# Designing a minibinder for a bacterial ribosome-associated protein

The target is a ribosome-associated protein from bacteria.

Target sequence: METGTTKNIEINAEPIALYQILKFEALVSSGGEAKAAIDDGRVLVNGEVETRRRKKIMSGDIVEFEGERFNVVLK

Starting binder sequence: SRLRRKAERKLKEYRRRMKKVKTRDELARVYFSFARFMNAAADRVGDAPFARIEDEAFEIHKVARARVERRERRERAAQ

The two are predicted to dock like this:
Amino acid sequence: METGTTKNIEINAEPIALYQILKFEALVSSGGEAKAAIDDGRVLVNGEVETRRRKKIMSGDIVEFEGERFNVVLK
Amino acid sequence: SRLRRKAERKLKEYRRRMKKVKTRDELARVYFSFARFMNAAADRVGDAPFARIEDEAFEIHKVARARVERRERRERAAQ
């Protein structure tokens, strides 16, 4: 089961800025790419387009990027 | 600038700590500690002064993350 479109991202503190989530999971090649992806409306938070680079992400939020879904979970 | 110099010191510490992380929990702890500092700095003076520092930190993260993932994969296979 390595090809699913939904994964958990386990964080150890909240809130976390949205662009830092993309970078932590290495979903982009650079910090600039993370910010551009958000600016361009390519990232969804809880099913809605989010363009704020530093949107505060909390446990229970779902981030979607390029067909991947990430459930954010506080451990 | 003082904040930029502090960010450089944080980057040096970040590099040192990331060389030592062995688990995903440690990786997250080191990563998000630095990320929170950078976010607070950007709130104060914007992102542009820190672009190189964040780029360098991201390269360090990618190397550390790959190492930790390889280590965890090997440990799962040994079970």

All structures and effects described here come from computation, and none has been measured experimentally.

## 1. Binder Glu54 to Arg

Changing Glu54 to Arg in helix 3 is predicted to diminish binding sharply. The glutamate hydrogen-bonds to target Tyr19 and forms a salt bridge with Lys23, whereas the mutant cannot be placed reliably on the target. A positive charge beside that lysine may be part of the cost. The starting design remains the parent sequence.

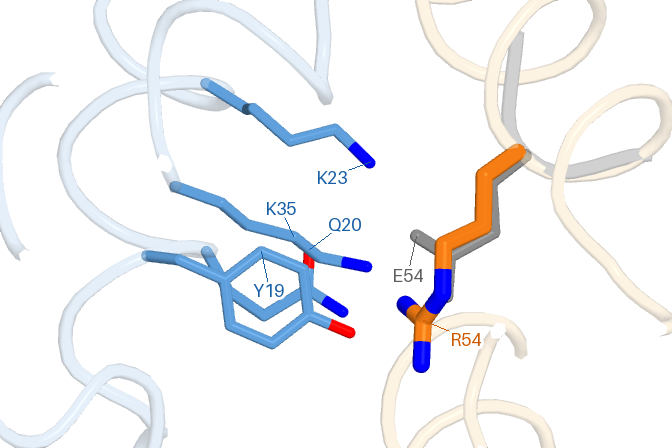
Glu54 to Arg, overlaid on the earlier pose near target Tyr19, Gln20, Lys23 and Lys35, with the old side chain gray, the new one orange and target residues blue. In every panel, a dashed line is a polar contact in that particular model; the text goes by what most predictions agree on, which may be fewer bonds.

## 2. Binder Ser33 to Thr

With Ser33 changed to Thr in helix 2, the mutant is expected to be a stronger binder. Serine has no lasting target contact, while threonine hydrogen-bonds to Asn12 in a target loop. That bond seems to outweigh a lost salt bridge between binder Asp43 and target Arg54. The change is kept.

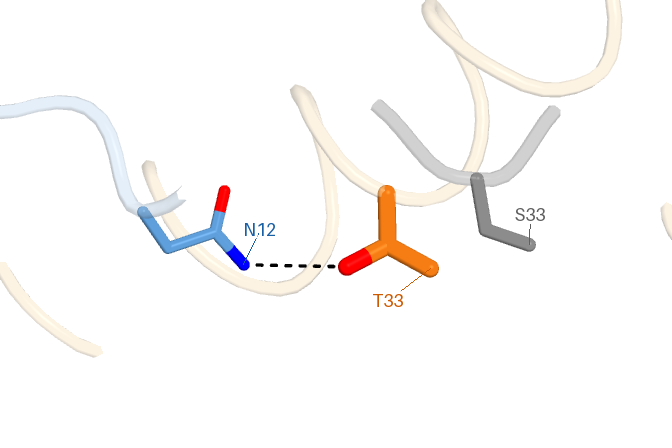
Ser33 to Thr beside target Asn12.

## 3. Binder Arg29 to Asp

Arg29 to Asp, in helix 2, comes out ahead in the prediction. Arginine only grazes target Asn12, whereas the aspartate makes a backbone hydrogen bond with it and a salt bridge with Lys75, suggesting that negative charge suits this spot. Target Arg54 also gains bonds to binder Asn39 and Asp43 while losing its salt bridge to Asp47. Asp29 joins Thr33 in the parent sequence.

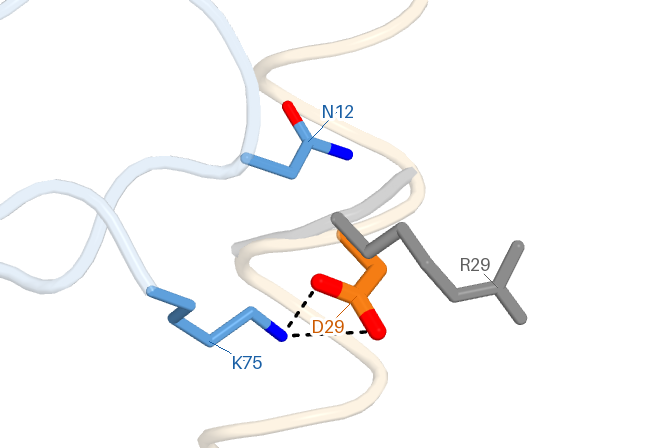
Arg29 to Asp with target Asn12 and Lys75.

## 4. Binder Ala51 to Gln

Changing Ala51 to Gln in helix 3 leaves predicted binding about the same. Neither side chain makes steady contact with the target, which probably explains the tolerance. Binder Glu54 forms a salt bridge with target Lys23 in this model, without evident benefit. Ala51 stays.

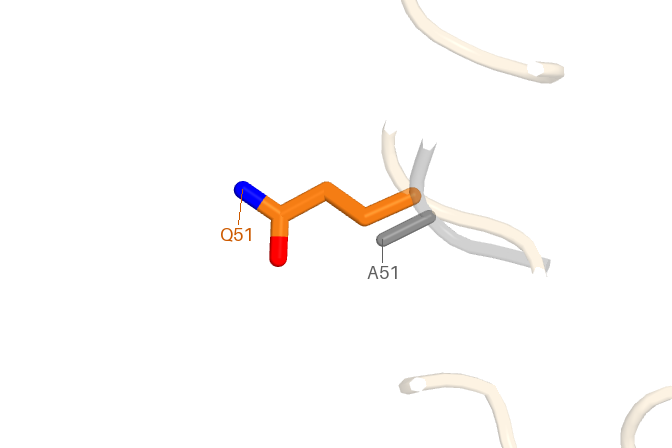
Ala51 to Gln, with no target residue near enough to show.

## 5. Binder Phe32 to Ile

The Phe32 to Ile mutant, altered in helix 2, is expected to be a weaker binder. The ring rests against a hydrophobic patch of target Ile9, Ile11, Ile16, Ile21 and Phe24, of which isoleucine reaches only Ile11 and Ile16. Binder residues 29 and 33 also lose their hydrogen bonds to target Asn12. The patch appears to need bulk as well as hydrophobicity, and Phe32 is retained.

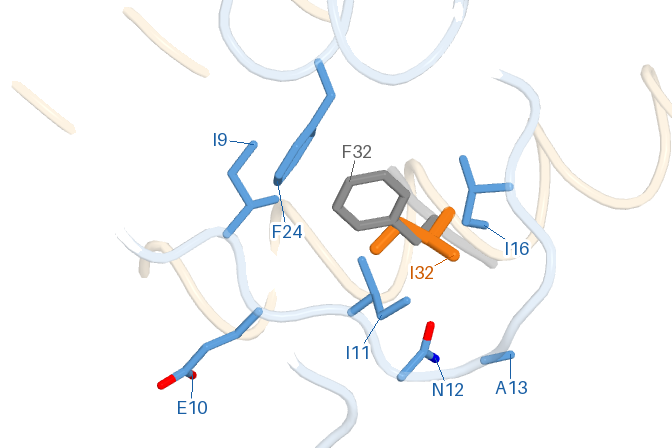
Phe32 to Ile among target residues including Ile9, Ile11, Ile16 and Phe24.

## 6. Binder Arg24 to Tyr

Arg24 to Tyr, in helix 2, makes little difference to the prediction. Both residues lie against target Phe24, and the salt bridge to target Glu25 becomes a hydrogen bond. A large side chain with a polar tip seems sufficient, charged or not. The parent sequence keeps arginine.

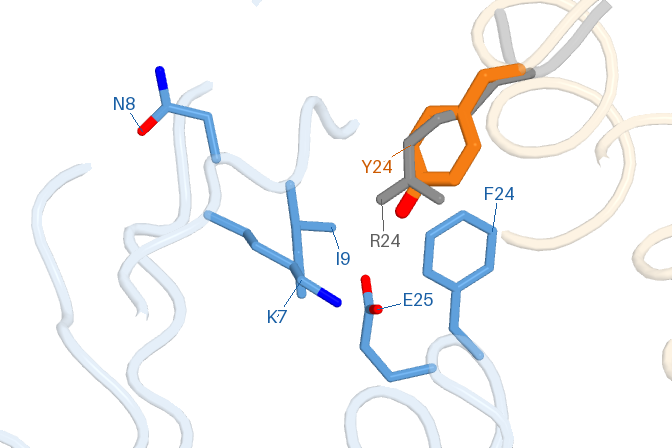
Arg24 to Tyr near target Phe24 and Glu25.

## 7. Binder Tyr31 to Asp

Changing Tyr31 to Asp in helix 2 puts the mutant far behind in the prediction. Tyrosine hydrogen-bonds to the backbone of target Gln20 and packs against Gln20 and Phe24. Aspartate still touches Phe24 and gains a salt bridge with Lys23, but lets go of Gln20, and binder Arg24 and Leu27 lose contacts too. The new charge pair apparently cannot replace the ring, so the change is dropped.

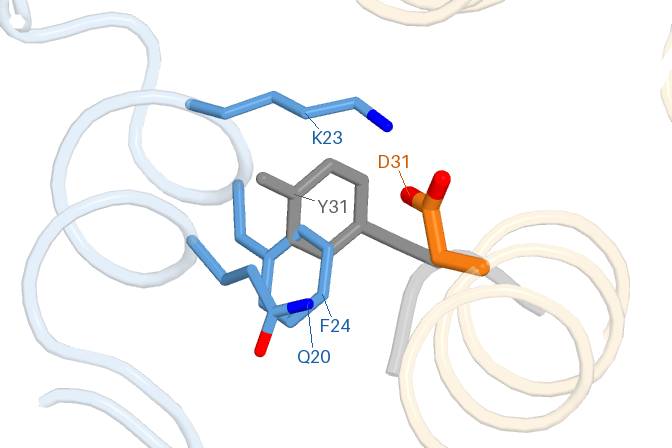
Tyr31 to Asp with target Gln20, Lys23 and Phe24.

## 8. Binder Tyr31 to Ser

Tyr31 to Ser is predicted to diminish binding greatly. Serine retains only the contact with target Phe24, while binder Leu27 and Ala28 come away from that ring. Since serine is neutral, aspartate's charge is unlikely to be the whole explanation for the previous result. Lost bulk is the more plausible shared cause, and tyrosine stays.

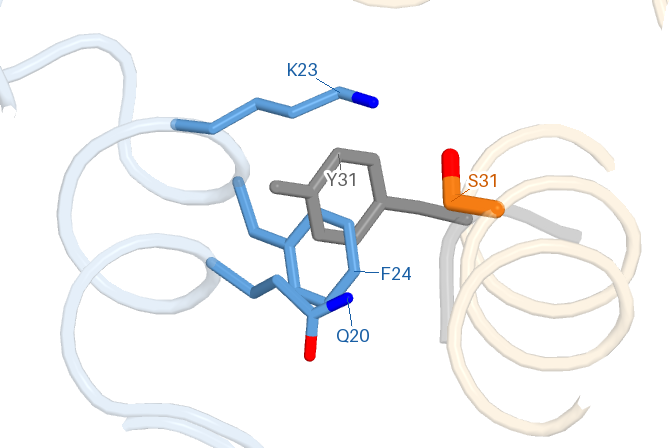
Tyr31 to Ser with target Gln20, Lys23 and Phe24.

## 9. Binder Leu27 to Val

With Leu27 changed to Val in helix 2, the mutant comes out behind in the prediction. Leucine packs against target Phe24, but the shorter valine seems unable to reach it. The salt bridge from binder Arg24 to target Glu25 also disappears, as does the hydrogen bond from binder His61 to the target Lys23 backbone. Leu27 is retained.

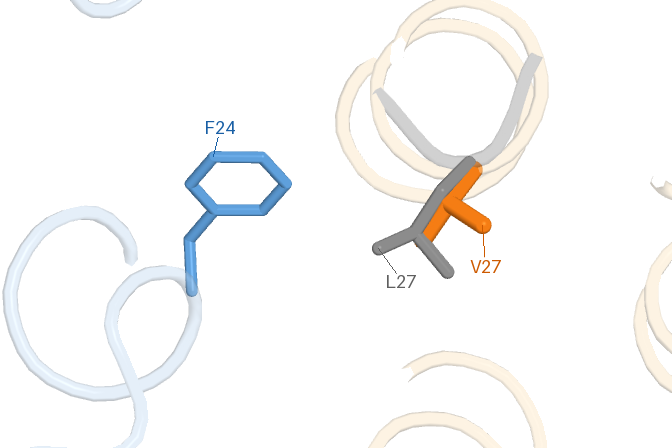
Leu27 to Val beside target Phe24.

## 10. Binder Ala28 to Arg

Ala28 to Arg, in helix 2, is expected to give a weaker binder. Alanine touches only target Phe24; arginine adds packing against Glu10 and Ile11, plus a salt bridge and a hydrogen bond to Glu10. However, neighboring binder Asp29 loses its salt bridge to target Lys75 and bonds differently to Asn12. The added contacts may cost more in disruption than they return, and the change is discarded.

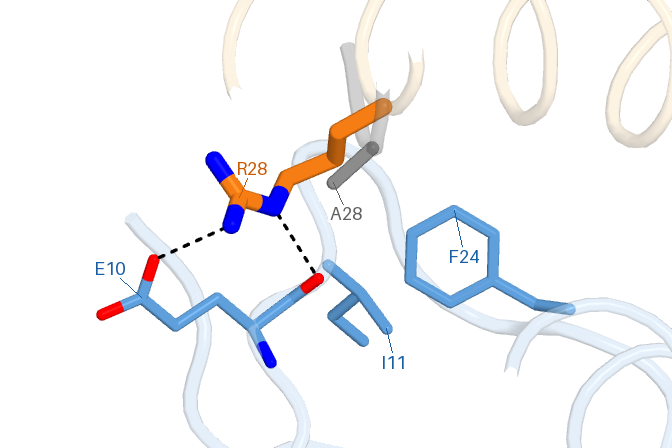
Ala28 to Arg with target Glu10, Ile11 and Phe24.

## 11. Binder Ala42 to Arg

The prediction is essentially unchanged for Ala42 to Arg in helix 2. Alanine rests against target Arg54. Arginine keeps that contact and adds packing and a hydrogen bond with Tyr19, but brings two positive charges together. Binder Asn39 also loses its bond to target Arg54, and binder Glu54 its packing against Tyr19. Gains and losses seem to cancel, so Ala42 stays.

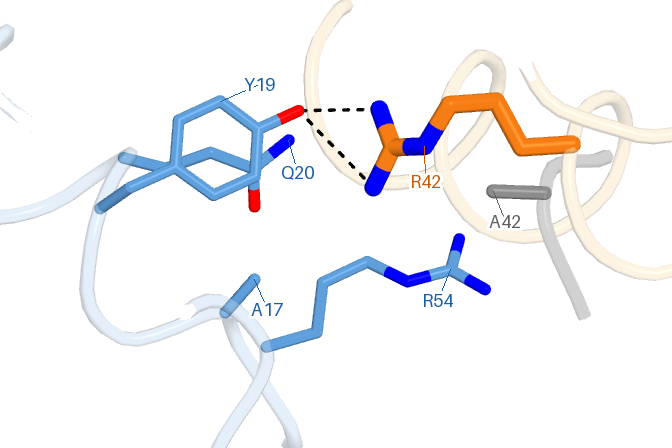
Ala42 to Arg near target Tyr19 and Arg54.

## 12. Binder Tyr31 to Gln

The Tyr31 to Gln mutant is expected to be a much weaker binder. Glutamine hydrogen-bonds to target Gln20 and leans on Lys23, but lacks tyrosine's packing against Gln20 and Phe24. As with aspartate and serine, binder Leu27 leaves target Phe24 and binder Arg24 loses its salt bridge. The ring probably helps seat this whole stretch of helix, and it remains in the parent sequence.

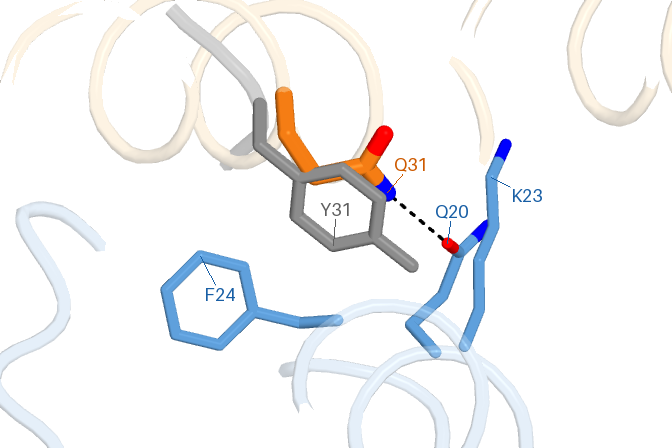
Tyr31 to Gln with target Gln20, Lys23 and Phe24.

## 13. Binder Phe58 to Thr

A large drop in binding is predicted for Phe58 to Thr in helix 3. Phenylalanine covers target Lys23 and the loop residues Val28, Ser29 and Ser30. Threonine contacts only Lys23, albeit with a new hydrogen bond. Binder His61 loses its bonds to the target backbone and binder Arg65 its salt bridge to Glu25, suggesting that the ring anchors this helix. Phe58 is kept.

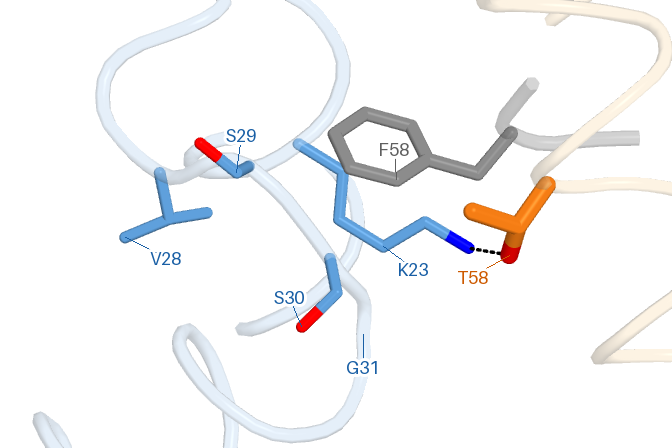
Phe58 to Thr with target Lys23, Val28, Ser29, Ser30 and Gly31.

## 14. Binder Asp47 to Lys

Asp47 to Lys, in helix 3, comes out level with the parent sequence in the prediction. The aspartate now only brushes target Lys35, and lysine sits near the similarly charged Arg53. Tolerance of this charge reversal suggests a peripheral position. The change is not adopted.

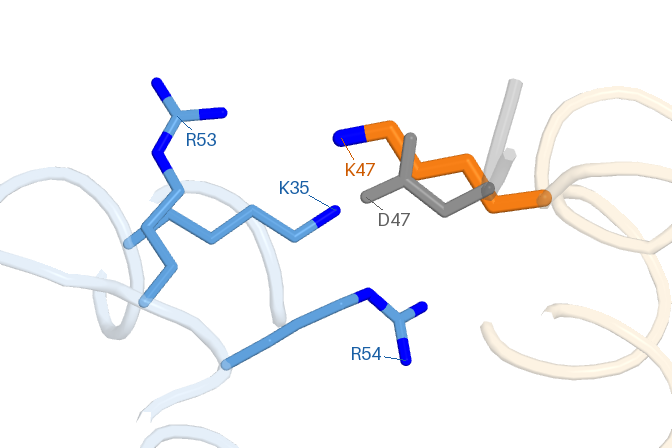
Asp47 to Lys near target Lys35, Arg53 and Arg54.

## 15. Binder Glu54 to Val

Changing Glu54 to Val is predicted to diminish binding severely. Glutamate's hydrogen bond and packing with target Tyr19 vanish, leaving only a glancing contact with Lys23. Both a neutral and a positive replacement fare poorly, so the carboxylate's fit to Tyr19, near the positive Lys23, probably matters in itself. Glutamate stays.

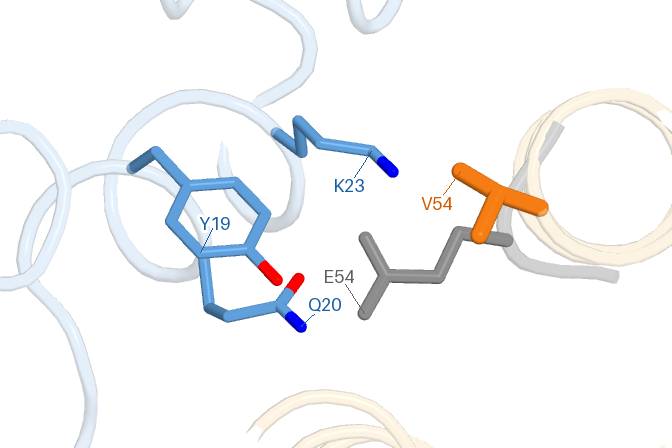
Glu54 to Val with target Tyr19, Gln20 and Lys23.

## 16. Binder Thr33 to Asn

For Thr33 to Asn, predicted binding holds about steady. Both residues hydrogen-bond to target Asn12, which the original serine does not, so making that bond seems more important than the group that supplies it. The parent sequence keeps Thr33.

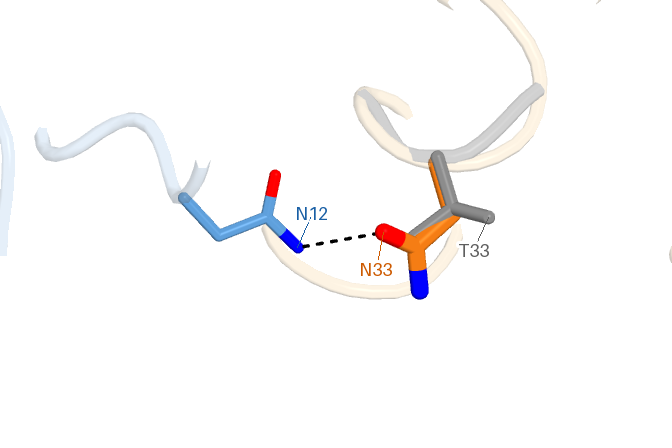
Thr33 to Asn beside target Asn12.

## 17. Binder Asn39 to Phe

Asn39 to Phe, in helix 2, is predicted to boost binding. The backbone hydrogen bond with target Arg54 survives, and the ring adds packing against Pro15, Ile16, Ala17, Arg54 and Lys56. Binder Arg36 also settles against target Glu14 and Pro15. The gain likely comes from covering nonpolar loop surface that asparagine leaves unused. Phe39 enters the parent sequence.

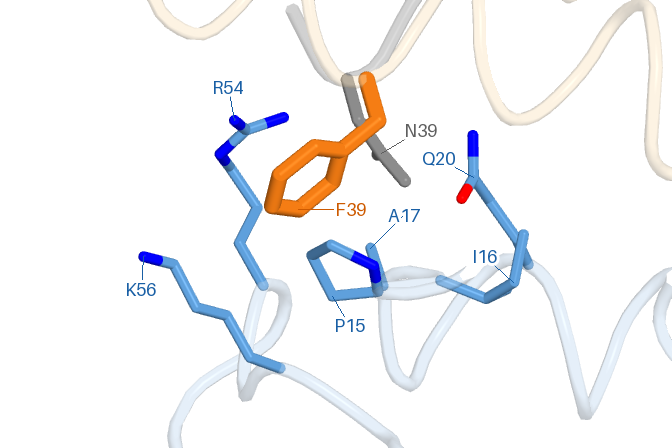
Asn39 to Phe among target Pro15, Ile16, Ala17, Gln20, Arg54 and Lys56.

## 18. Binder Asp43 to Glu

Asp43 to Glu, in helix 2, has no clear effect on predicted binding. Aspartate forms a salt bridge with target Arg54, which the longer glutamate hardly contacts. That bridge seems to contribute little, and Asp43 is left in place.

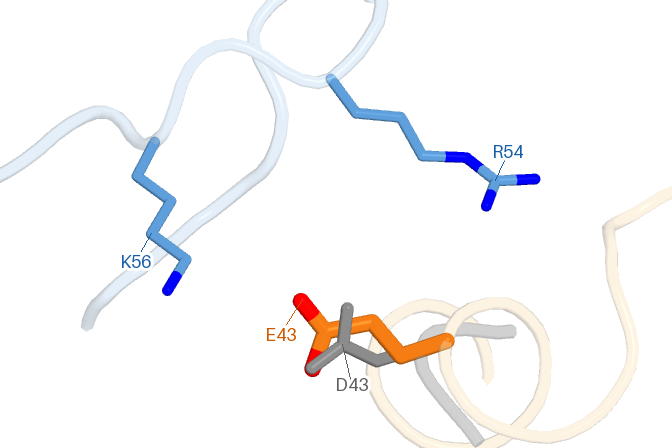
Asp43 to Glu near target Arg54 and Lys56.

## The resulting design and the target's preferences

The best design combines Ser33 to Thr, Arg29 to Asp and Asn39 to Phe. It has a confidently modelled interface and is expected to be a much stronger binder than the starting design.

Final binder sequence: SRLRRKAERKLKEYRRRMKKVKTRDELADVYFTFARFMFAAADRVGDAPFARIEDEAFEIHKVARARVERRERRERAAQ

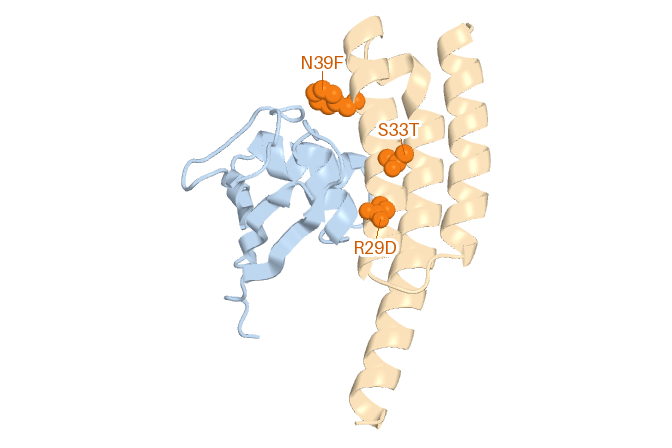
The final complex, with the target pale blue, the binder pale orange and the changed side chains as orange spheres.

The predictions favor an aromatic core on the binder: Tyr31 against target Gln20 and Phe24, Phe32 on the isoleucine-rich patch, Phe58 over Lys23 and the adjoining loop, and Phe39 across Pro15 to Ala17. Around it, they favor leucine at 27 and a small residue at 28, both against target Phe24.

The preferred polar residues are binder Glu54 facing target Tyr19, Asp29 facing Lys75, and threonine or asparagine at 33 bonding to Asn12. Binder positions 24, 42, 43, 47 and 51 each tolerate the one replacement tried.

The predictions argue against shrinking binder residues 27, 31, 32 or 58, placing arginine at 28, or giving up the carboxylate at 54. In these models, a new hydrogen bond or salt bridge does not make up for a lost aromatic ring.